# Nanobody variants against a DUF4440 protein

The target was a DUF4440 domain-containing protein from Alphaproteobacteria. The nanobody (VHH) was modelled on a site formed by helices, neighbouring loops and the edge of a β-strand.

Target sequence: MSVDIRPAILEMEQRRCAAMLSNDTRMLEQLLDTRLRFHHATGAVDDKPAYLTKMAAGRIAYVSISWTEEVVTELGKDAAVLTGRMATNVRVDGTEKHLDNRVCEVWSAQSGTWQLVVFQSTPVIQA

Starting nanobody: QVQLVESGGALVQPGGSLRLSCAASGFISILSAMRWYRQAPGKEREWVAGIGTLSGYPSYEDSVKGRFTISRDDARNTVYLQMNSLKPEDTAVYYCAAIRILRGRVIRAYEYWGQGTQVTVSS

The two are predicted to dock like this:
Amino acid sequence: MSVDIRPAILEMEQRRCAAMLSNDTRMLEQLLDTRLRFHHATGAVDDKPAYLTKMAAGRIAYVSISWTEEVVTELGKDAAVLTGRMATNVRVDGTEKHLDNRVCEVWSAQSGTWQLVVFQSTPVIQA
Amino acid sequence: QVQLVESGGALVQPGGSLRLSCAASGFISILSAMRWYRQAPGKEREWVAGIGTLSGYPSYEDSVKGRFTISRDDARNTVYLQMNSLKPEDTAVYYCAAIRILRGRVIRAYEYWGQGTQVTVSS
Repeated sequence: MSVDIRPAILEMEQRRCAAMLSNDTRMLEQLLDTRLRFHHATGAVDDKPAYLTKMAAGRIAYVSISWTEEVVTELGKDAAVLTGRMATNVRVDGTEKHLDNRVCEVWSAQSGTWQLVVFQSTPVIQA
Repeated sequence: QVQLVESGGALVQPGGSLRLSCAASGFISILSAMRWYRQAPGKEREWVAGIGTLSGYPSYEDSVKGRFTISRDDARNTVYLQMNSLKPEDTAVYYCAAIRILRGRVIRAYEYWGQGTQVTVSS
């Protein structure tokens, strides 16, 4: 009998997005698994220390984040995959940018709380 | 309803120091972060430093790292920017901003702004 974890995963992602918008690296540290692999749309990959260092540097000012097309796939009681579309408005070096990505996230509860293990984004290219 | 009041801006010589203050009042329990921005004449406003209201972890723009320190005093609801080794390029109006996160389908940062305080570093 599977347990519906969709509300839990979506709440954790809301907290992760809020922490990104506020540059709350302490909250991000609690939400990120020590095994983190964060795949940026550019192809760059950060582990947890590298990602937190970039967030602490404040070079990216996130303005808003919206999710659509959310699907949560349970992989047993302590793992889940979240997919969907994440539209983000940011300021980078004073310049506003709009990002529109399809995202794949792997979440784990092995530590006793849900933590992000993998983040992968693919830019949505308009025809 | 949040109000921010900056103070501490002054005229200083290159190499000098200043401490800016940003006092927050009103419904401050909703705030997630405090930030300092600056705007030189004819230029766009740029981010300088930030600090989380829960984490207390500071962040800095590269050109001020090592010279500026952001800190907070929770008892006084005040955020400080200690500016050392000031350069003529630091001349600007410095603005304090407070960040509220509005959660929902669109997660949005709403910004409250102070009036600004003038820092002038004479060449």

All structures and effects on binding were computed, and none was checked by experiment. Residues are numbered sequentially along each chain, without an antibody numbering scheme. Each mutant was built on and compared with the current lead, initially the starting nanobody.

## CDR3 and the flanking loops

The first mutant, R105Y+I107V, altered CDR3. Binder Arg105 had formed a salt bridge with target Glu70, while Ile107 lay against target Gln14, Cys17 and Leu21 and paired its backbone with Ile65. The combination was expected to reduce affinity. It could not be placed reliably on the target. Losing either the charge pair or some nonpolar bulk may have been responsible.

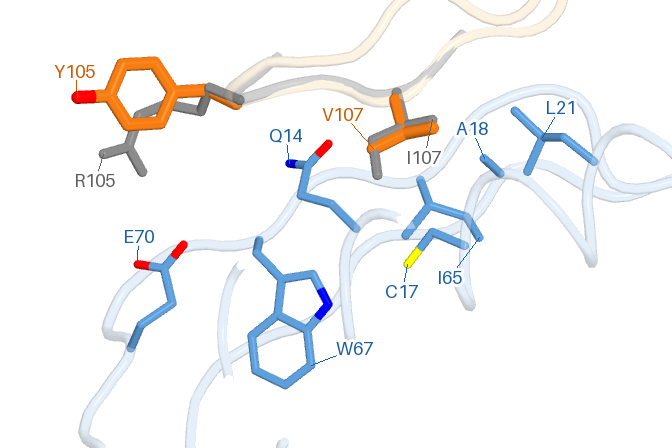
R105Y+I107V near target Gln14, Cys17, Leu21 and Glu70, with old side chains in gray, new ones in orange and target residues in blue. Each close-up shows one of several predicted models, with close polar atoms joined by dashes; the text counts only contacts that most of the models share.

Y57L+A109Y replaced binder Tyr57, which touched target Ala56, and binder Ala109, which sat against target Leu21 and Val63 and shared a backbone hydrogen bond with the latter. This mutant was predicted to be severely damaging, and its binding mode was uncertain. A tyrosine ring may have crowded the paired backbones, although the two changes were not separated.

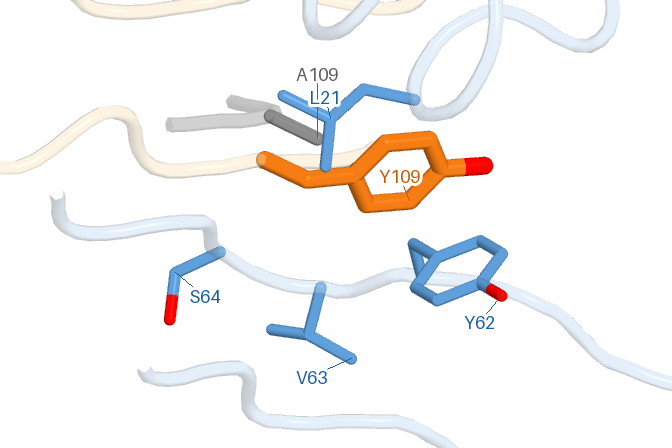
A109Y beside target Leu21, Tyr62, Val63 and Ser64.

A109D changed only that alanine next to target Leu21 and Val63. Affinity was expected to fall. No dependable complex emerged, but burying a carboxylate against nonpolar side chains would probably be costly.

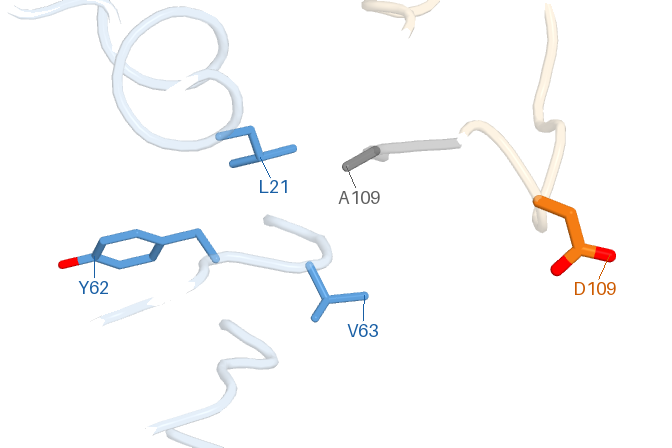
A109D laid onto the current lead's pose, with target Leu21, Tyr62 and Val63.

In S55L+R103E, the binder lost a serine that grazed target Asp24 and Arg26, and an arginine that paired with target Glu11 while lying near Arg15. The pair was predicted to be damaging. Its contacts could not be assigned, though repulsion between the new glutamate and target Glu11, or leucine's poor match to charged neighbours, could have contributed.

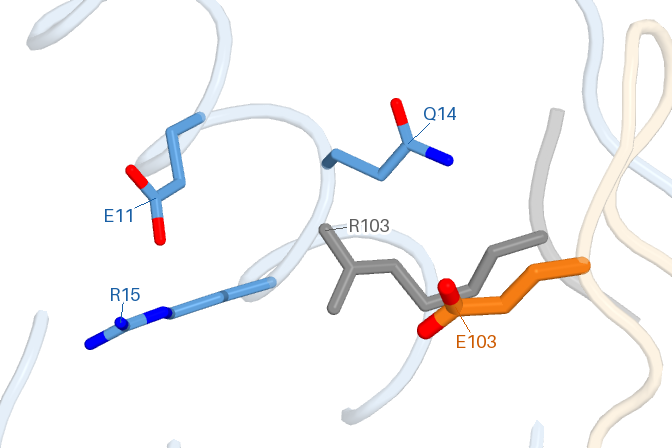
R103E near target Glu11, Gln14 and Arg15.

R35W replaced a CDR1 arginine that hydrogen-bonded to the backbone of target Leu21 and lay near the like-charged target Arg91. The change was expected to reduce affinity, leaving the starting nanobody as the current lead. The modelled placement was unreliable; a lost hydrogen bond or the bulky indole may have outweighed any relief of repulsion.

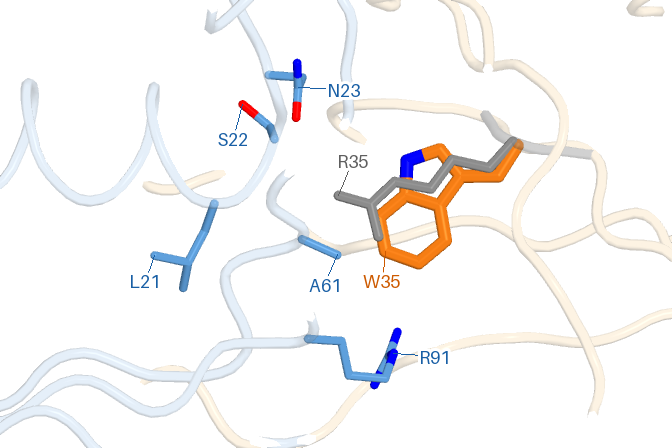
R35W laid onto the current lead's pose, with target Leu21, Ser22, Asn23 and Arg91.

## The target surface from Ala18 to Arg26

Y57A removed the CDR2 ring that rested on target Ala56. This was predicted to be advantageous, and the mutant became the current lead. Binder Ala57 now touched target Arg26, while binder Ala109 lost its packing against target Val63. The smaller side chain probably let CDR2 settle closer to the helix carrying Arg26.

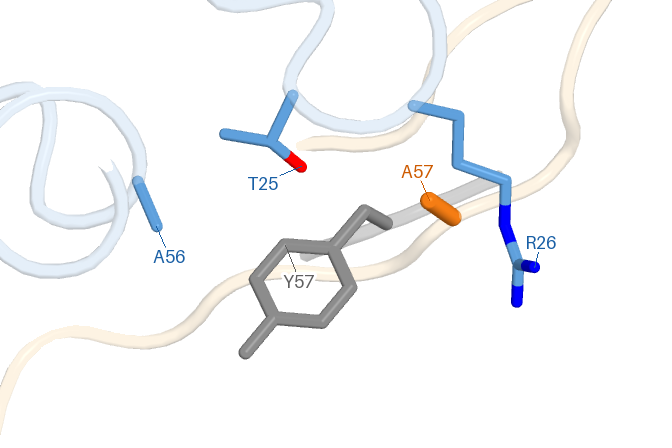
Y57A with target Thr25, Arg26 and Ala56.

I101V+G104L shortened binder Ile101, which covered target Ala18, Leu21 and Ser22, and replaced binder Gly104, whose backbone hydrogen-bonded to target Gln14. Together they were expected to reduce affinity sharply. With no trustworthy complex to inspect, thinner hydrophobic contact and strain in a turn that needed glycine both remained plausible.

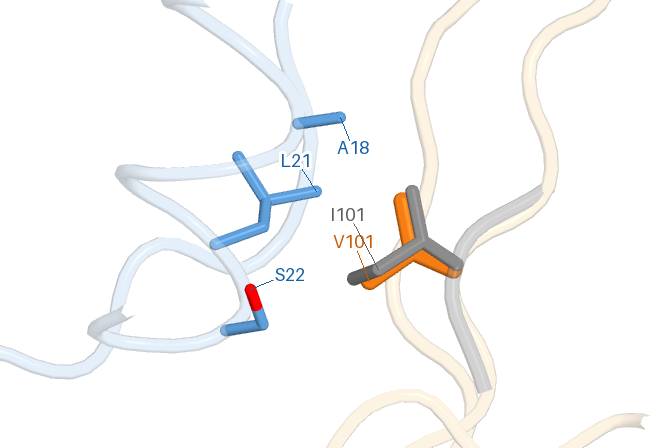
I101V facing target Ala18, Leu21 and Ser22.

I101D put a charge in place of the same isoleucine, over target Ala18, Leu21 and Ser22. By itself, it was predicted to be highly damaging. No clear binding mode was found, and the likely cause was that this largely nonpolar patch could not compensate aspartate for the water it would shed.

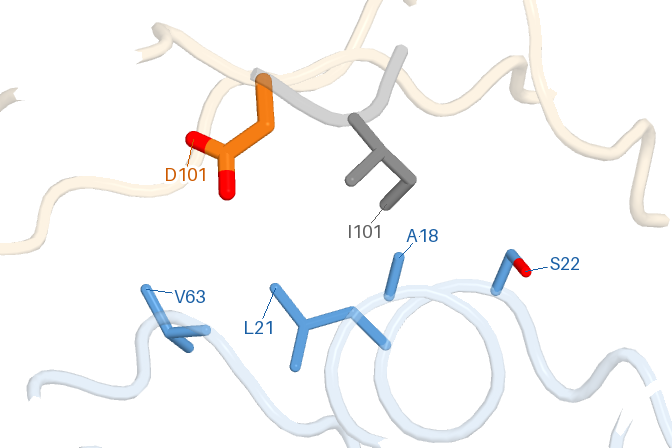
I101D laid onto the current lead's pose, with target Ala18, Leu21, Ser22 and Val63.

G52A added a methyl group to a CDR2 glycine that had no consistent target contact. It was expected to enhance affinity greatly and was carried forward. Binder Ala52 touched target Asp24, and new hydrogen bonds linked the backbones of binder Gly56, Tyr60 and Arg105 to target Arg26, Ala56 and Trp67, respectively. Those from binder Ser59 to target Ala56 and binder Arg103 to target Gln14 disappeared. The methyl may have filled a gap and steadied CDR2, seating the whole nanobody better.

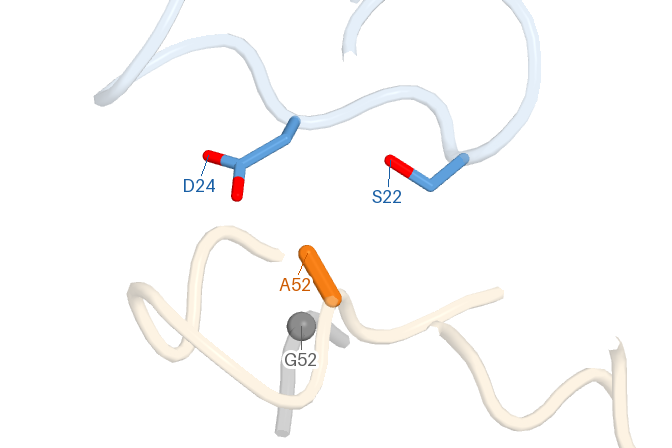
G52A next to target Ser22 and Asp24.

## The CDR3 strand and CDR2

E111L removed the binder glutamate that formed a salt bridge with target Arg91. The change was predicted to be damaging. The leucine found no lasting partner, and although binder Ile107 gained contact with target Leu21, that apparently did not make up for the charge pair.

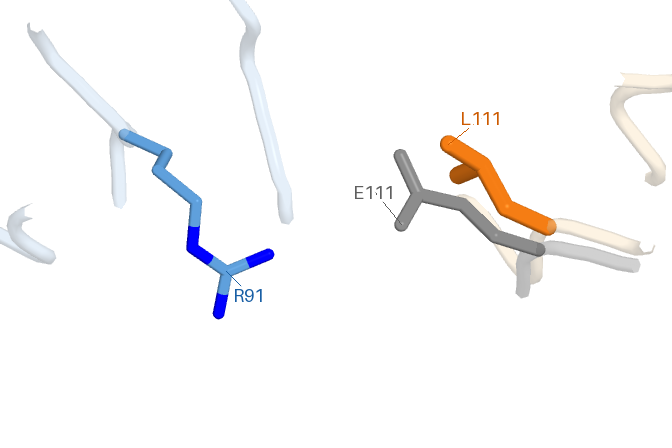
E111L near target Arg91.

S55T+I107M changed both loops. Binder Ser55 had hydrogen-bonded to target Asp24 and, through its backbone, to Arg26, which it also touched. Binder Ile107 lay against target Gln14 and Cys17 and paired with the Ile65 backbone. Affinity was expected to improve, and this mutant became the current lead.

Both new residues kept those hydrogen bonds. Thr55 added packing against target Asp24 and Met27, and Met107 lay across target Cys17, Ala18 and Leu21. Elsewhere, binder Ile101, Arg103 and Gly104 lost their respective interactions with target Ser22, Glu11 and Gln14. Better nonpolar fit probably outweighed these losses, but neither change could be credited alone.

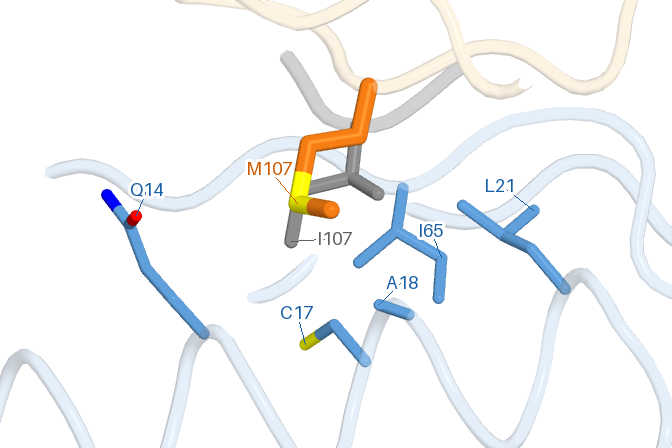
I107M among target Gln14, Cys17, Ala18, Leu21 and Ile65.

A109W enlarged the binder alanine that touched target Val63 and paired with its backbone. It was expected to reduce affinity. Tryptophan kept both interactions and added hydrogen bonds to the backbone of target Tyr62 and Val63. Binder Leu54 reached target Met27, binder Arg103 regained target Glu11, and binder Ile101 traded target Ala18 for Ser22. These contacts did not explain the result, though all the mutants at position 109 were consistent with a preference for a small, uncharged residue.

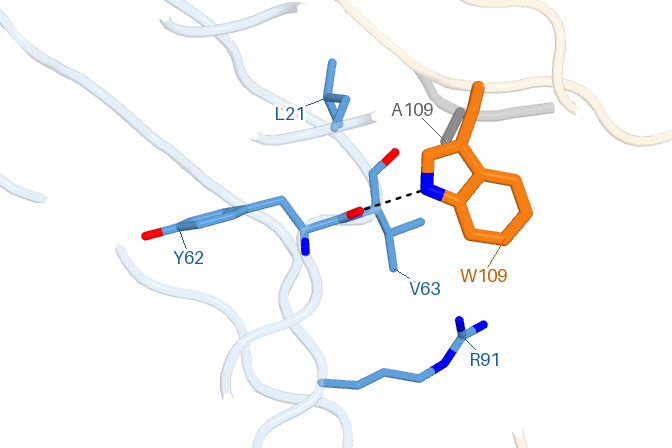
A109W with target Leu21, Tyr62, Val63 and Arg91.

A52G+V106I removed the binder methyl resting on target Asp24 and enlarged the binder valine lying against target Ser66. The predicted damage was large. Gly52 made no persistent contact, Ile106 still touched Ser66, and binder Ala109 gained contact with target Leu21. Given the earlier result for G52A alone, the return to glycine was the likelier cause.

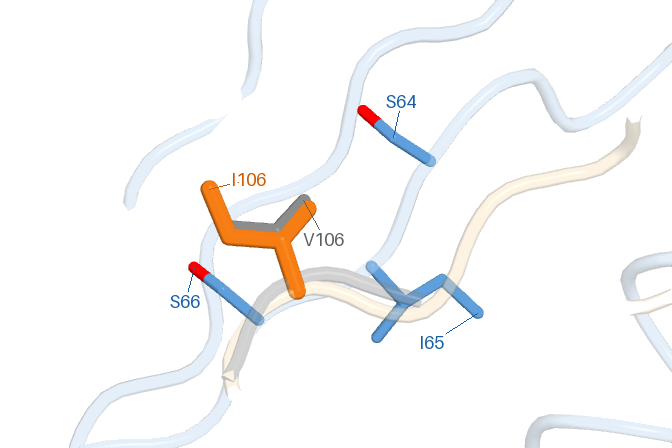
V106I along target Ser64, Ile65 and Ser66.

## The CDR1 rim

S32D introduced a charge at a binder serine that only brushed target Ser22. It was predicted to be tolerated, with no clear gain, and was not kept. Aspartate made the same marginal contact and probably stayed exposed to water.

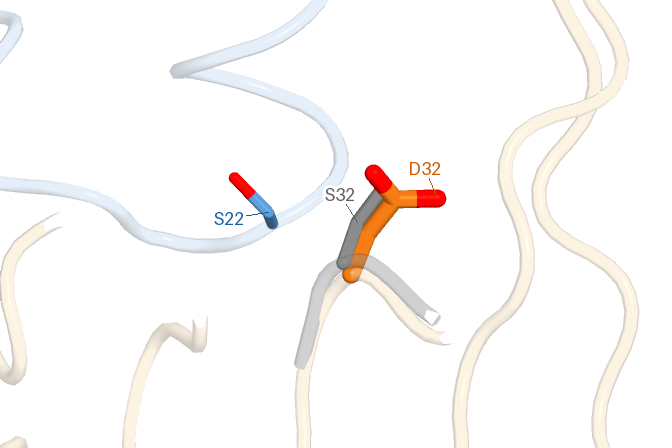
S32D beside target Ser22.

L31I swapped a binder leucine with no regular target contact for its isomer. Expected affinity was essentially unchanged, so the current lead stood. Isoleucine also stayed off the target, which presumably made its different branching unimportant.

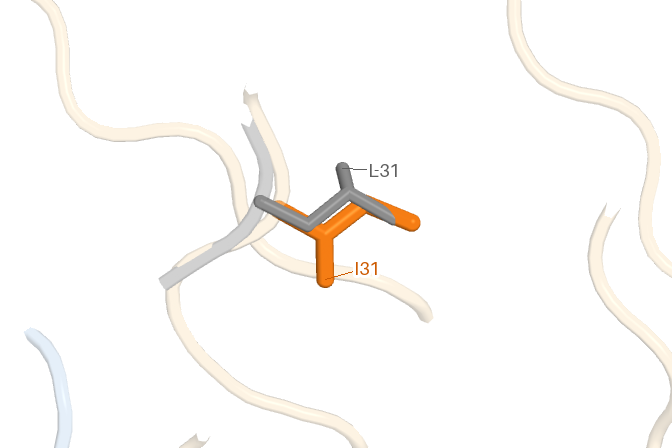
L31I, with no target residue near enough to draw.

## The whole interface

The best design overall carried G52A+S55T+Y57A+I107M. It had a confidently modelled interface and was predicted to bind far better than the starting nanobody.

Final nanobody: QVQLVESGGALVQPGGSLRLSCAASGFISILSAMRWYRQAPGKEREWVAGIATLTGAPSYEDSVKGRFTISRDDARNTVYLQMNSLKPEDTAVYYCAAIRILRGRVMRAYEYWGQGTQVTVSS

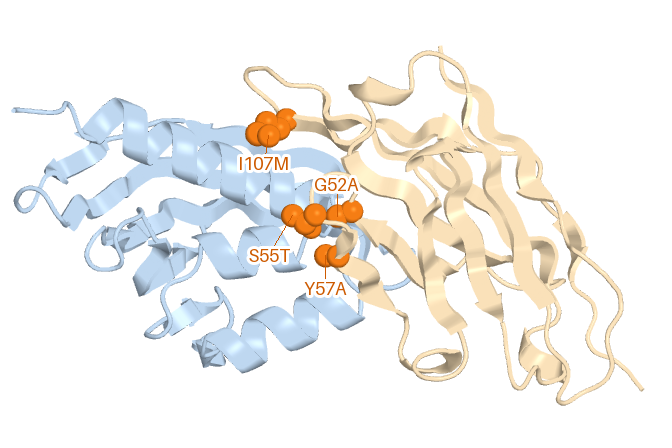
The final complex, with the target in pale blue, the binder in pale orange and the side chains changed from the start as orange spheres.

The predictions favored a nonpolar CDR3 face over target Cys17, Ala18 and Leu21, supplied by binder Ile101 and Met107, with the backbones of binder Met107 and Ala109 paired to target Ile65 and Val63. Around target Asp24 and Arg26, they favored compact CDR2 residues: alanine over glycine at 52, alanine over tyrosine at 57, and a hydrogen-bonding side chain at 55. Support for Thr55 and Met107 applied only to the pair.

They also favored keeping binder Arg35, which bonded to the target Leu21 backbone, and binder Glu111, although its salt bridge was not among the final model's contacts. Framework Trp47 and Tyr60 met target residues 56 to 58 but were never varied. The binder changes to avoid, by these predictions, were aspartate at 101 or 109, large aromatics at 35 or 109, leucine at 111 and glycine at 52.